Substitutions in a minibinder against NADH dehydrogenase [ubiquinone] 1 beta subcomplex subunit 7

Target sequence, from Sauria: MGAHLARRYAGGADTEPDPLAMPTFPPDLGLPGREPRTMVATAQQLSDGRVPLAQRDFCAHHLLRLMRCRRDAFPSLWQCQHLRHQWDSCQHHDYVMRMKEFERERRLLQRQKRIREREAAVAAE

Starting minibinder, 76 residues: QSALLRALAKAGDPKSQWKYFRIMFRILDGDDDEDEDEDEEAKALRGLKYSAEDLAELRKAFDKLDSRMYARHKQQ

Co-folded model of the target and the binder:
């Protein structure tokens, strides 16, 4: 979960994304052609590989390969260093993607609030 | 060197680095959404024209800053 990447903004709680509830907008809103990220590892692959629940993320397919390598190459630990690097590199990319997703959600919540306030002002006139 | 990279080079505090980080990835991704928290400096920097060479330099600077911020995140 990337909730700790979020920083409080001056806009207050009504425009701060909730990491457990996001995304709340269509994936292509504001950027045509944008697609949501999808898990590469299937639920069956994760269960068969006995991947801990906390590690079942967008990088879990790399973890599965690393786990298999460590089991097969024991005790030759150096043989799996390239797979460990691939897994860590994926986690780095996932961190960046989570920041971008959080910032997009924040901007869209601000836009939604602005639209609601404009509509309310018109209705009161 | 673009005005954005010069501004980033002078920024020593995390808050300014986060501001320029956000500006950079919006430019690189082509994200033109309105941002209510954006100050006039950020609007001006996003409104500049960036050549292909400017974008390549910007990509390099972004990856460098991203790596530093990720290393700090891992320590927490």

The site on this NADH dehydrogenase subunit is mainly helical. Target D88, H92, Y95, V96 and M99 offer an acid beside aromatic and nonpolar surface, while K100, R106, R107, R111, K113 and R114 make the adjoining stretch strongly positive. The binder meets them with helix 2, helix 4 and an acidic loop. All structures here, and all gains, losses and ties in binding, are computed estimates rather than measurements.

Each variant is built from and compared with the reference, the best design so far, initially the starting sequence. Substitutions are always in the binder.

The first variant combines E36->T, H73->E and K74->T. Loop residue E36 contacts target Q110 and pairs with R114; in helix 4, H73 rests on target Y95 and K74 pairs with target D88. On this prediction, the substitutions would make binding weaker. The binder cannot be placed reliably, perhaps because salt bridges disappear at both ends of the site.

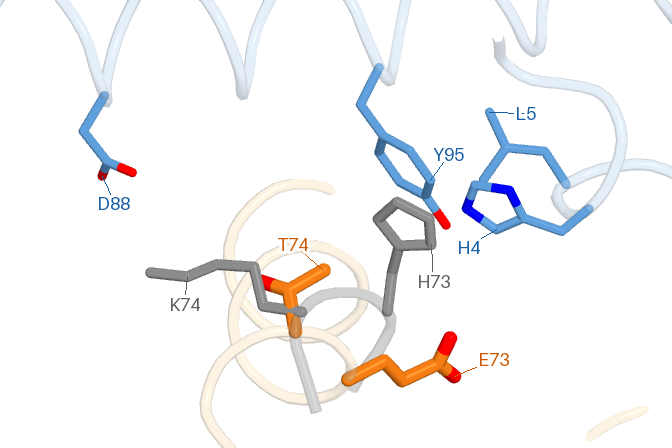
H73->E and K74->T overlaid on the reference pose near target D88 and Y95, with old side chains gray, new ones orange and target residues blue. Throughout, dashed lines are the polar contacts of just the one model drawn; the description keeps to bonds found in a majority of the models.

D37->Y replaces a loop aspartate that forms a salt bridge with target R106 and a hydrogen bond with Q110. The variant is predicted to bind the target worse. Its position is uncertain, and since tyrosine can hydrogen-bond but is neutral, the missing charge is a likely cause.

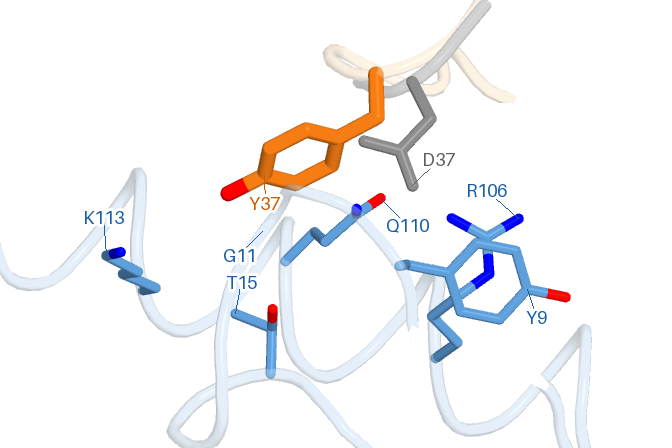
D37->Y overlaid on the reference pose near target R106, Q110 and K113.

Next, D37->Y comes with F25->H and D33->S. F25, in helix 2, lies against target K100, and loop residue D33 against target R107. If we introduce all three, we expect looser binding. No dependable arrangement emerges, so the added substitutions apparently fail to make up for D37->Y.

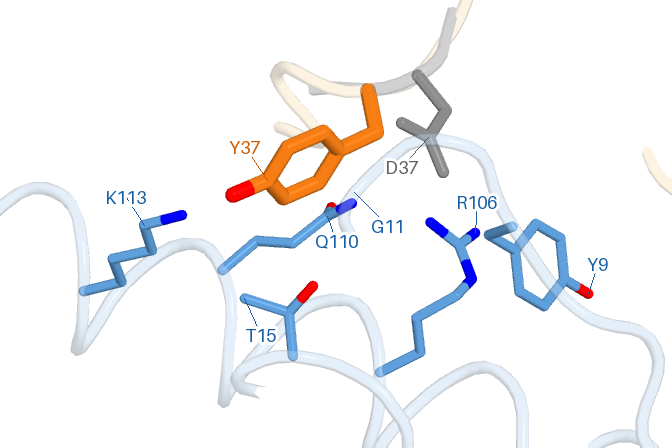
D37->Y from this variant, set on the reference pose beside target R106 and Q110.

W18->L changes the helix 2 residue touching target M99, while D35->P and E36->R replace the loop partners of target R106 and R114. If these go ahead, the reference is predicted to remain the better binder. The new contacts are unresolved. Removing acids and adding arginine plausibly suits this positive surface poorly, though the smaller side chain at 18 may also matter.

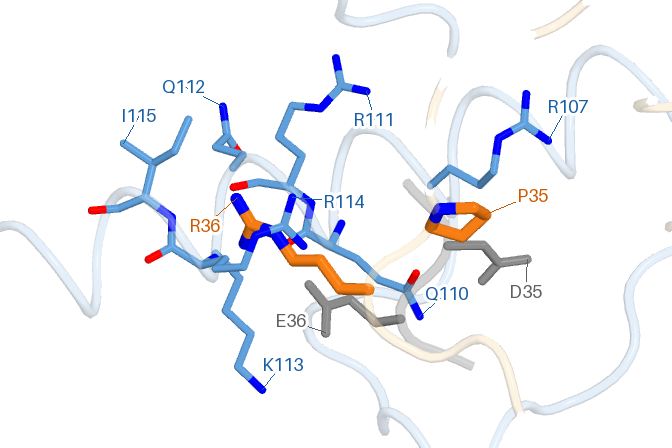
D35->P and E36->R overlaid on the reference pose near target R107, Q110 and R114.

F25->Q exchanges the ring lying against target K100 for a flexible, polar amide. On this prediction, it would make binding weaker. The binder has no clear placement. Glutamine may be a poorer partner than phenylalanine for the hydrocarbon part of the lysine.

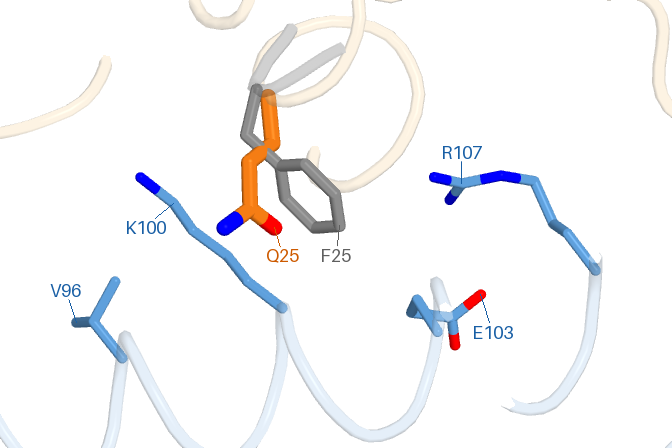
F25->Q overlaid on the reference pose near target K100, E103 and R107.

R22->A, F25->Y and Y70->H alter both contacting helices. R22 touches target E103, F25 touches target K100, and Y70 lies against target H92 and Y95. The variant binds worse, according to the prediction. Its geometry is uncertain; shrinking positions 22 and 70 could cost packing, but their effects are not separated.

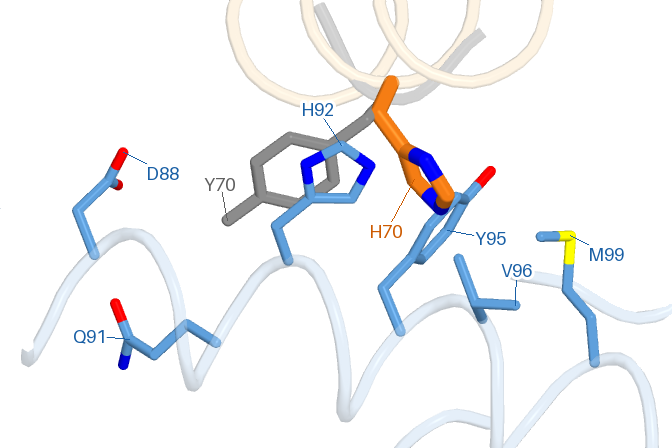
Y70->H overlaid on the reference pose near target D88, H92 and Y95.

D31->R, D66->Y and Y70->L replace the loop partner of target R107, a helix 4 acid hydrogen-bonded to target H92, and the ring beside target H92 and Y95. With these introduced, the expected result is looser binding. No trustworthy contacts emerge. Repulsion from target R107 is one possible cause, and reshaping the face of helix 4 is another.

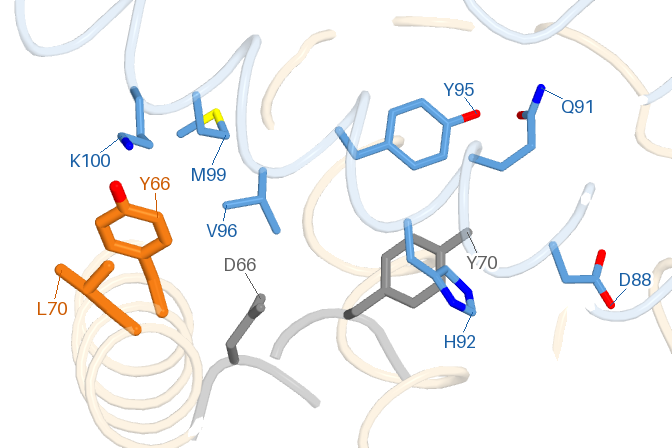
D66->Y and Y70->L with target H92, Y95, V96 and K100.

E36->Y replaces the acid that pairs with target R114 and hydrogen-bonds through its backbone to target Q110. If it goes ahead, the reference is predicted to be roughly matched. The binder adopts a different pose, in which Y36 has no consistent target contact, so the tie need not mean that the original pose tolerates tyrosine. The starting design remains the reference.

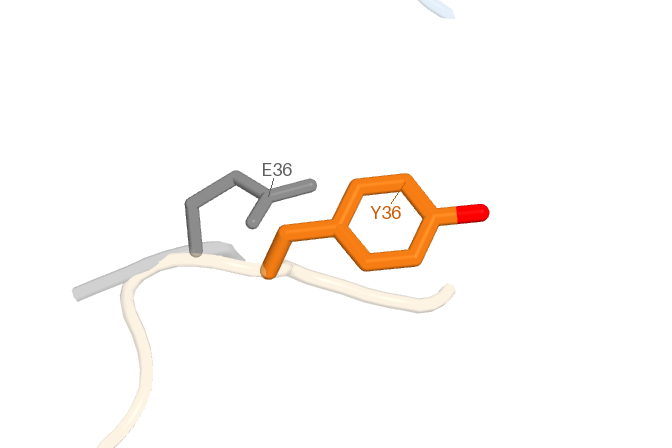
E36->Y with the earlier binder overlaid on the new pose, and no target residue close enough to draw.

R22->S, D33->V and D35->P remove charged side chains. R22 touches target E103, both aspartates touch target R107, and D35 also pairs with target R106. On this prediction, binding would be weaker. The complex is poorly defined, possibly because a less acidic loop is less attracted to the target's arginines.

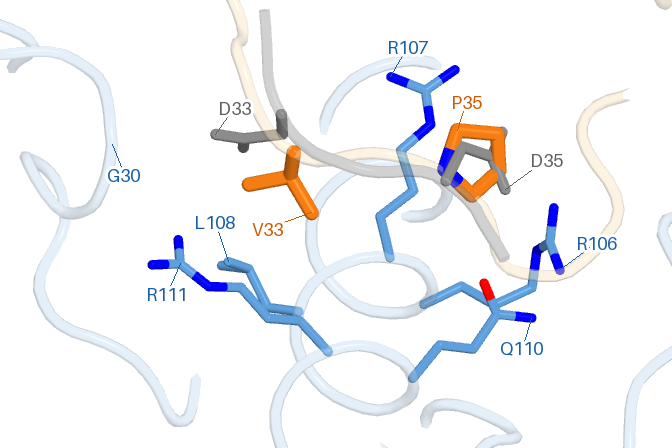
D33->V and D35->P with target R106, R107 and R111.

F21->V and R26->D, both in helix 2, now accompany E36->Y. F21 rests on target M99, and R26 lies against target R107 despite their like charges. The variant is expected to bind worse. Without a reliable placement, we cannot tell whether D26 finds a partner; lost packing at 21 and 26 may outweigh any relief of repulsion.

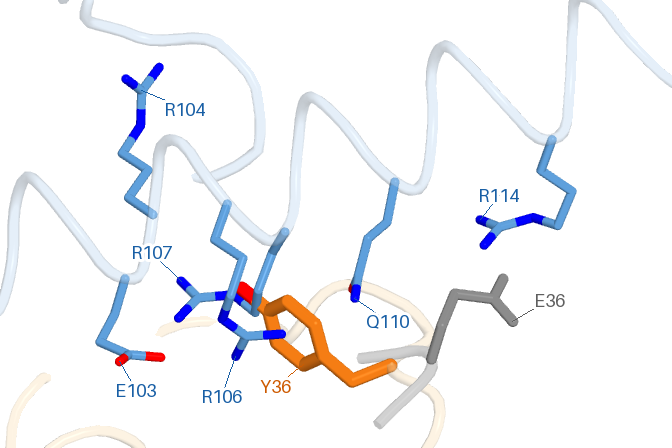
E36->Y overlaid on the reference pose near target R107, Q110 and R114.

F21->Y adds a hydroxyl to the ring on target M99, G30->K replaces a loop glycine that grazes target L31, and Y70->F removes a hydroxyl from the ring beside target H92 and Y95. If we introduce these, we expect looser binding. The contacts cannot be assigned. Either hydroxyl change could matter, as could extra positive charge in the loop.

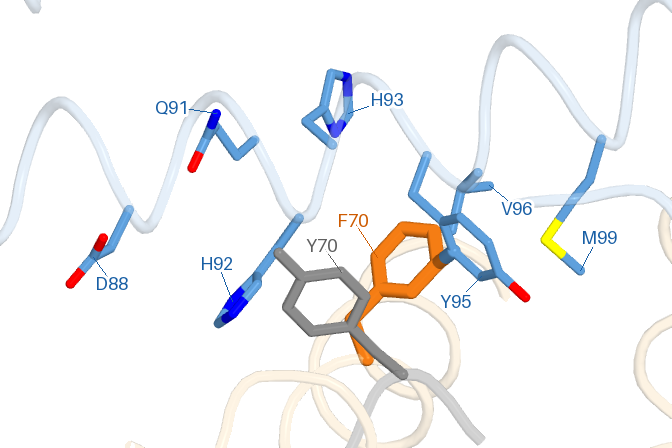
Y70->F with target D88, Q91, H92 and Y95.

M69->E puts an acid at a helix 4 position that has no persistent contact with the target. Should it go ahead, the reference is predicted to stay the better binder. The variant's placement is unclear, and the contacts do not explain the loss.

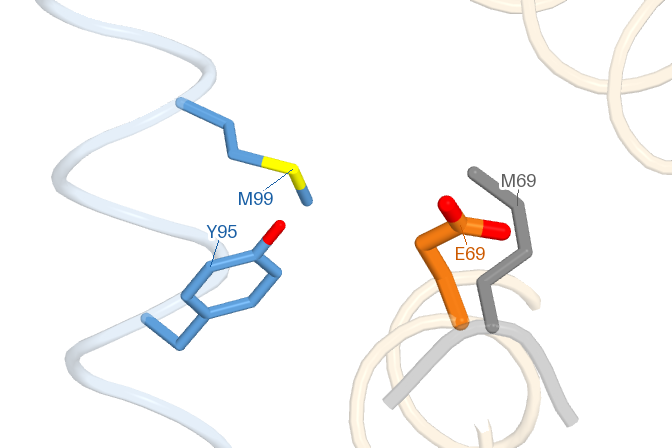
M69->E with target Y95 and M99.

W18->Q, F25->H and E36->K change the residues facing target M99, K100 and R114, respectively. On this prediction, they would weaken binding. No settled pose results. A more polar helix face and a charge reversal beside arginine are both plausible costs.

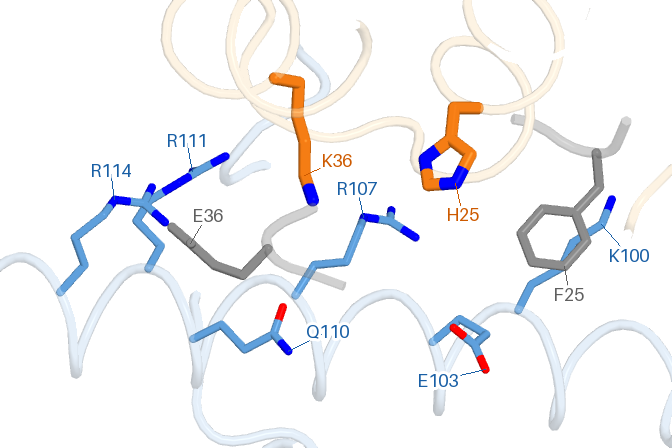
F25->H and E36->K overlaid on the reference pose near target K100, Q110 and R114.

R22->H, F25->R and Y70->L revisit the contacts with target E103, K100, and H92 and Y95. This variant binds worse in the prediction, and its interface is unresolved. R25 might repel target K100, while leucine lacks the flat ring that Y70 offers its aromatic neighbors.

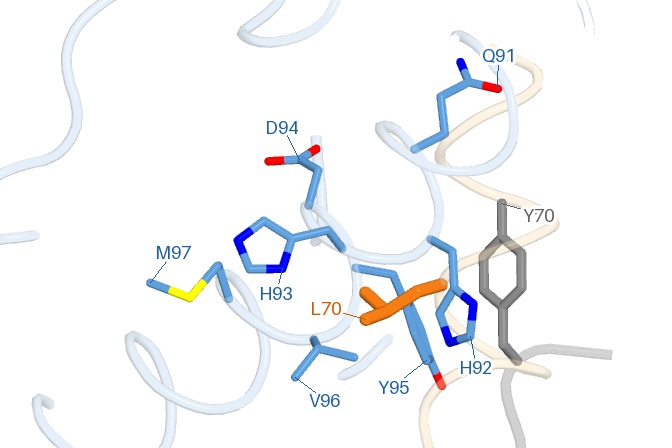
Y70->L overlaid on the reference pose near target H92, Y95 and V96.

D33->F swaps the small loop acid touching target R107 for a bulky nonpolar ring. If we introduce it, we should see looser modelled binding. The binder's position is uncertain. An acid probably suits this arginine-rich patch better than a ring does.

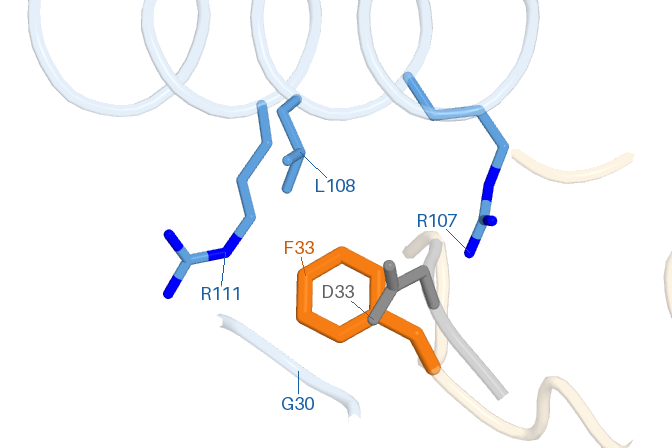
D33->F with target R107, L108 and R111.

F25->T, E34->P and L48->E come together. F25 lies against target K100, loop residue E34 only brushes target R107 and R114, and L48, also in a loop, has no regular target partner. If these go ahead, the reference is predicted to be outperformed by a wide margin. T25 still touches target K100, while P34 rests against target R114 and makes a backbone hydrogen bond to it. E48 has no lasting contact. Elsewhere, F21 gains packing against target K100, and D66 against target V96. Proline may hold the loop in a shape that fits the target, but no variant isolates its contribution. All three substitutions are carried into the new reference.

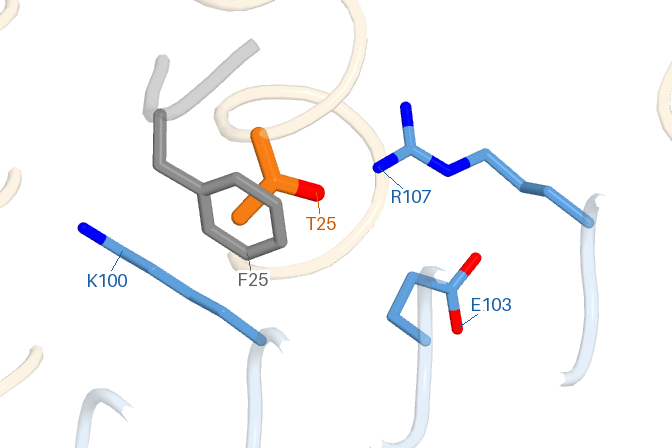
F25->T with target K100, E103 and R107.

D66->E lengthens the helix 4 acid that now touches target V96. On this prediction, it would make binding stronger. E66 keeps that contact and forms a salt bridge with target K100, probably because the extra methylene brings its charge within reach. R22 gains contact with target R106, D31 packs against target R107, and Y70 hydrogen-bonds to the backbone of target D88, while T25 loses touch with target K100. This variant becomes the reference.

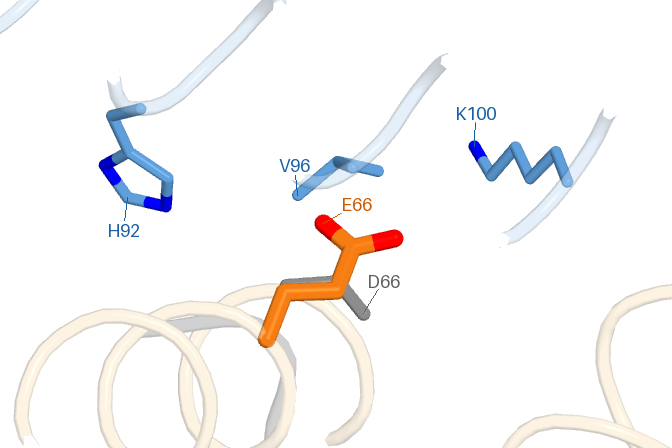
D66->E with target H92, V96 and K100.

R22->M, D29->F and E66->D follow. In the reference, R22 pairs with target E103 and lies near the like-charged R106. D29, in helix 2, touches target P32 and pairs with target R34 and R107, and E66 pairs with target K100. The variant is predicted to bind far worse, and it has no reliable placement. Broken salt bridges are a likely reason, although the blame cannot be divided among them.

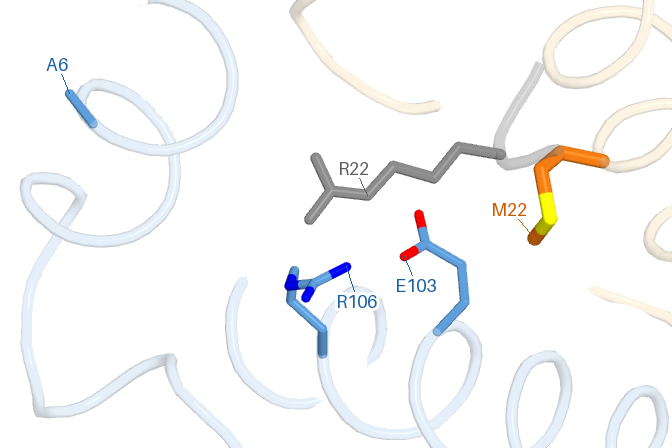
R22->M with target E103 and R106.

P14->I replaces a helix 2 proline that makes no consistent target contact. If we introduce it, we expect binding to hold about steady. I14 likewise finds no partner, which may explain the tie, although D31 loses its packing against target R107. The substitution is not kept.

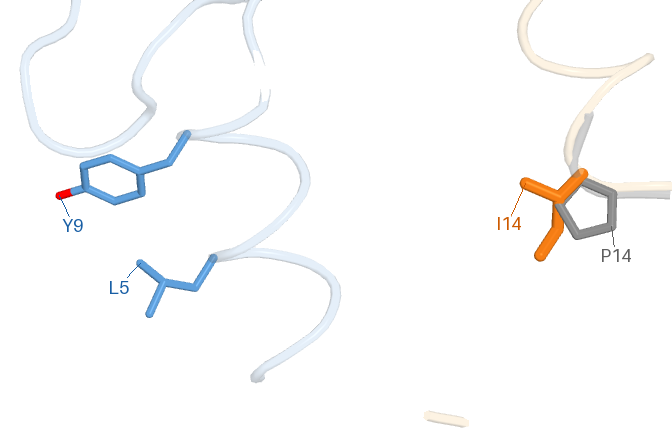
P14->I with target L5 and Y9.

The best design overall carries F25->T, E34->P, L48->E and D66->E. It is predicted to bind far better than the start, with a confidently modelled interface.

Its sequence: QSALLRALAKAGDPKSQWKYFRIMTRILDGDDDPDEDEDEEAKALRGEKYSAEDLAELRKAFDKLESRMYARHKQQ

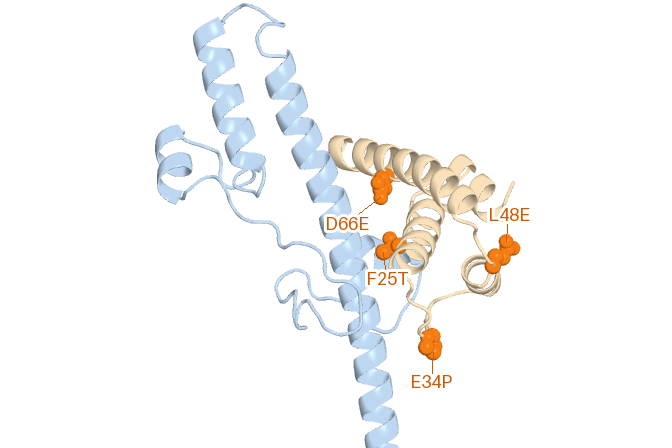
The whole final complex, with the target pale blue, the binder pale orange and side chains that differ from the start shown as orange spheres.

The predictions favor a binder that lines the target's positive stretch with acids. Binder D29 and D31 pair with target R107, D33 with target R111 and R114, D35 and D37 with target R106, and E36 with target K113. Single substitutions support the acids at 33 and 37 most directly, while the need for one at 36 is less clear. At binder position 66, glutamate is favored over aspartate, apparently for its reach to target K100. Threonine at 25, proline at 34 and glutamate at 48 are supported only as a set.

Along the less charged stretch, the favored design uses aromatic side chains: W18 and F21 against target M99, F62 against the neighboring K100, Y70 against target H92 and Y95, and H73 against target Y95. Its basic residues R22 and K74 meet target E103 and D88. None of these is tested alone, so their support comes from modelled contacts and, for most, from combined substitutions.

The predictions disfavor aromatic replacements for binder D33 or D37, glutamine at 25 and glutamate at 69. They also disfavor the combinations that put positive charge into the acidic loop or trim the rings facing target Y95 and M99.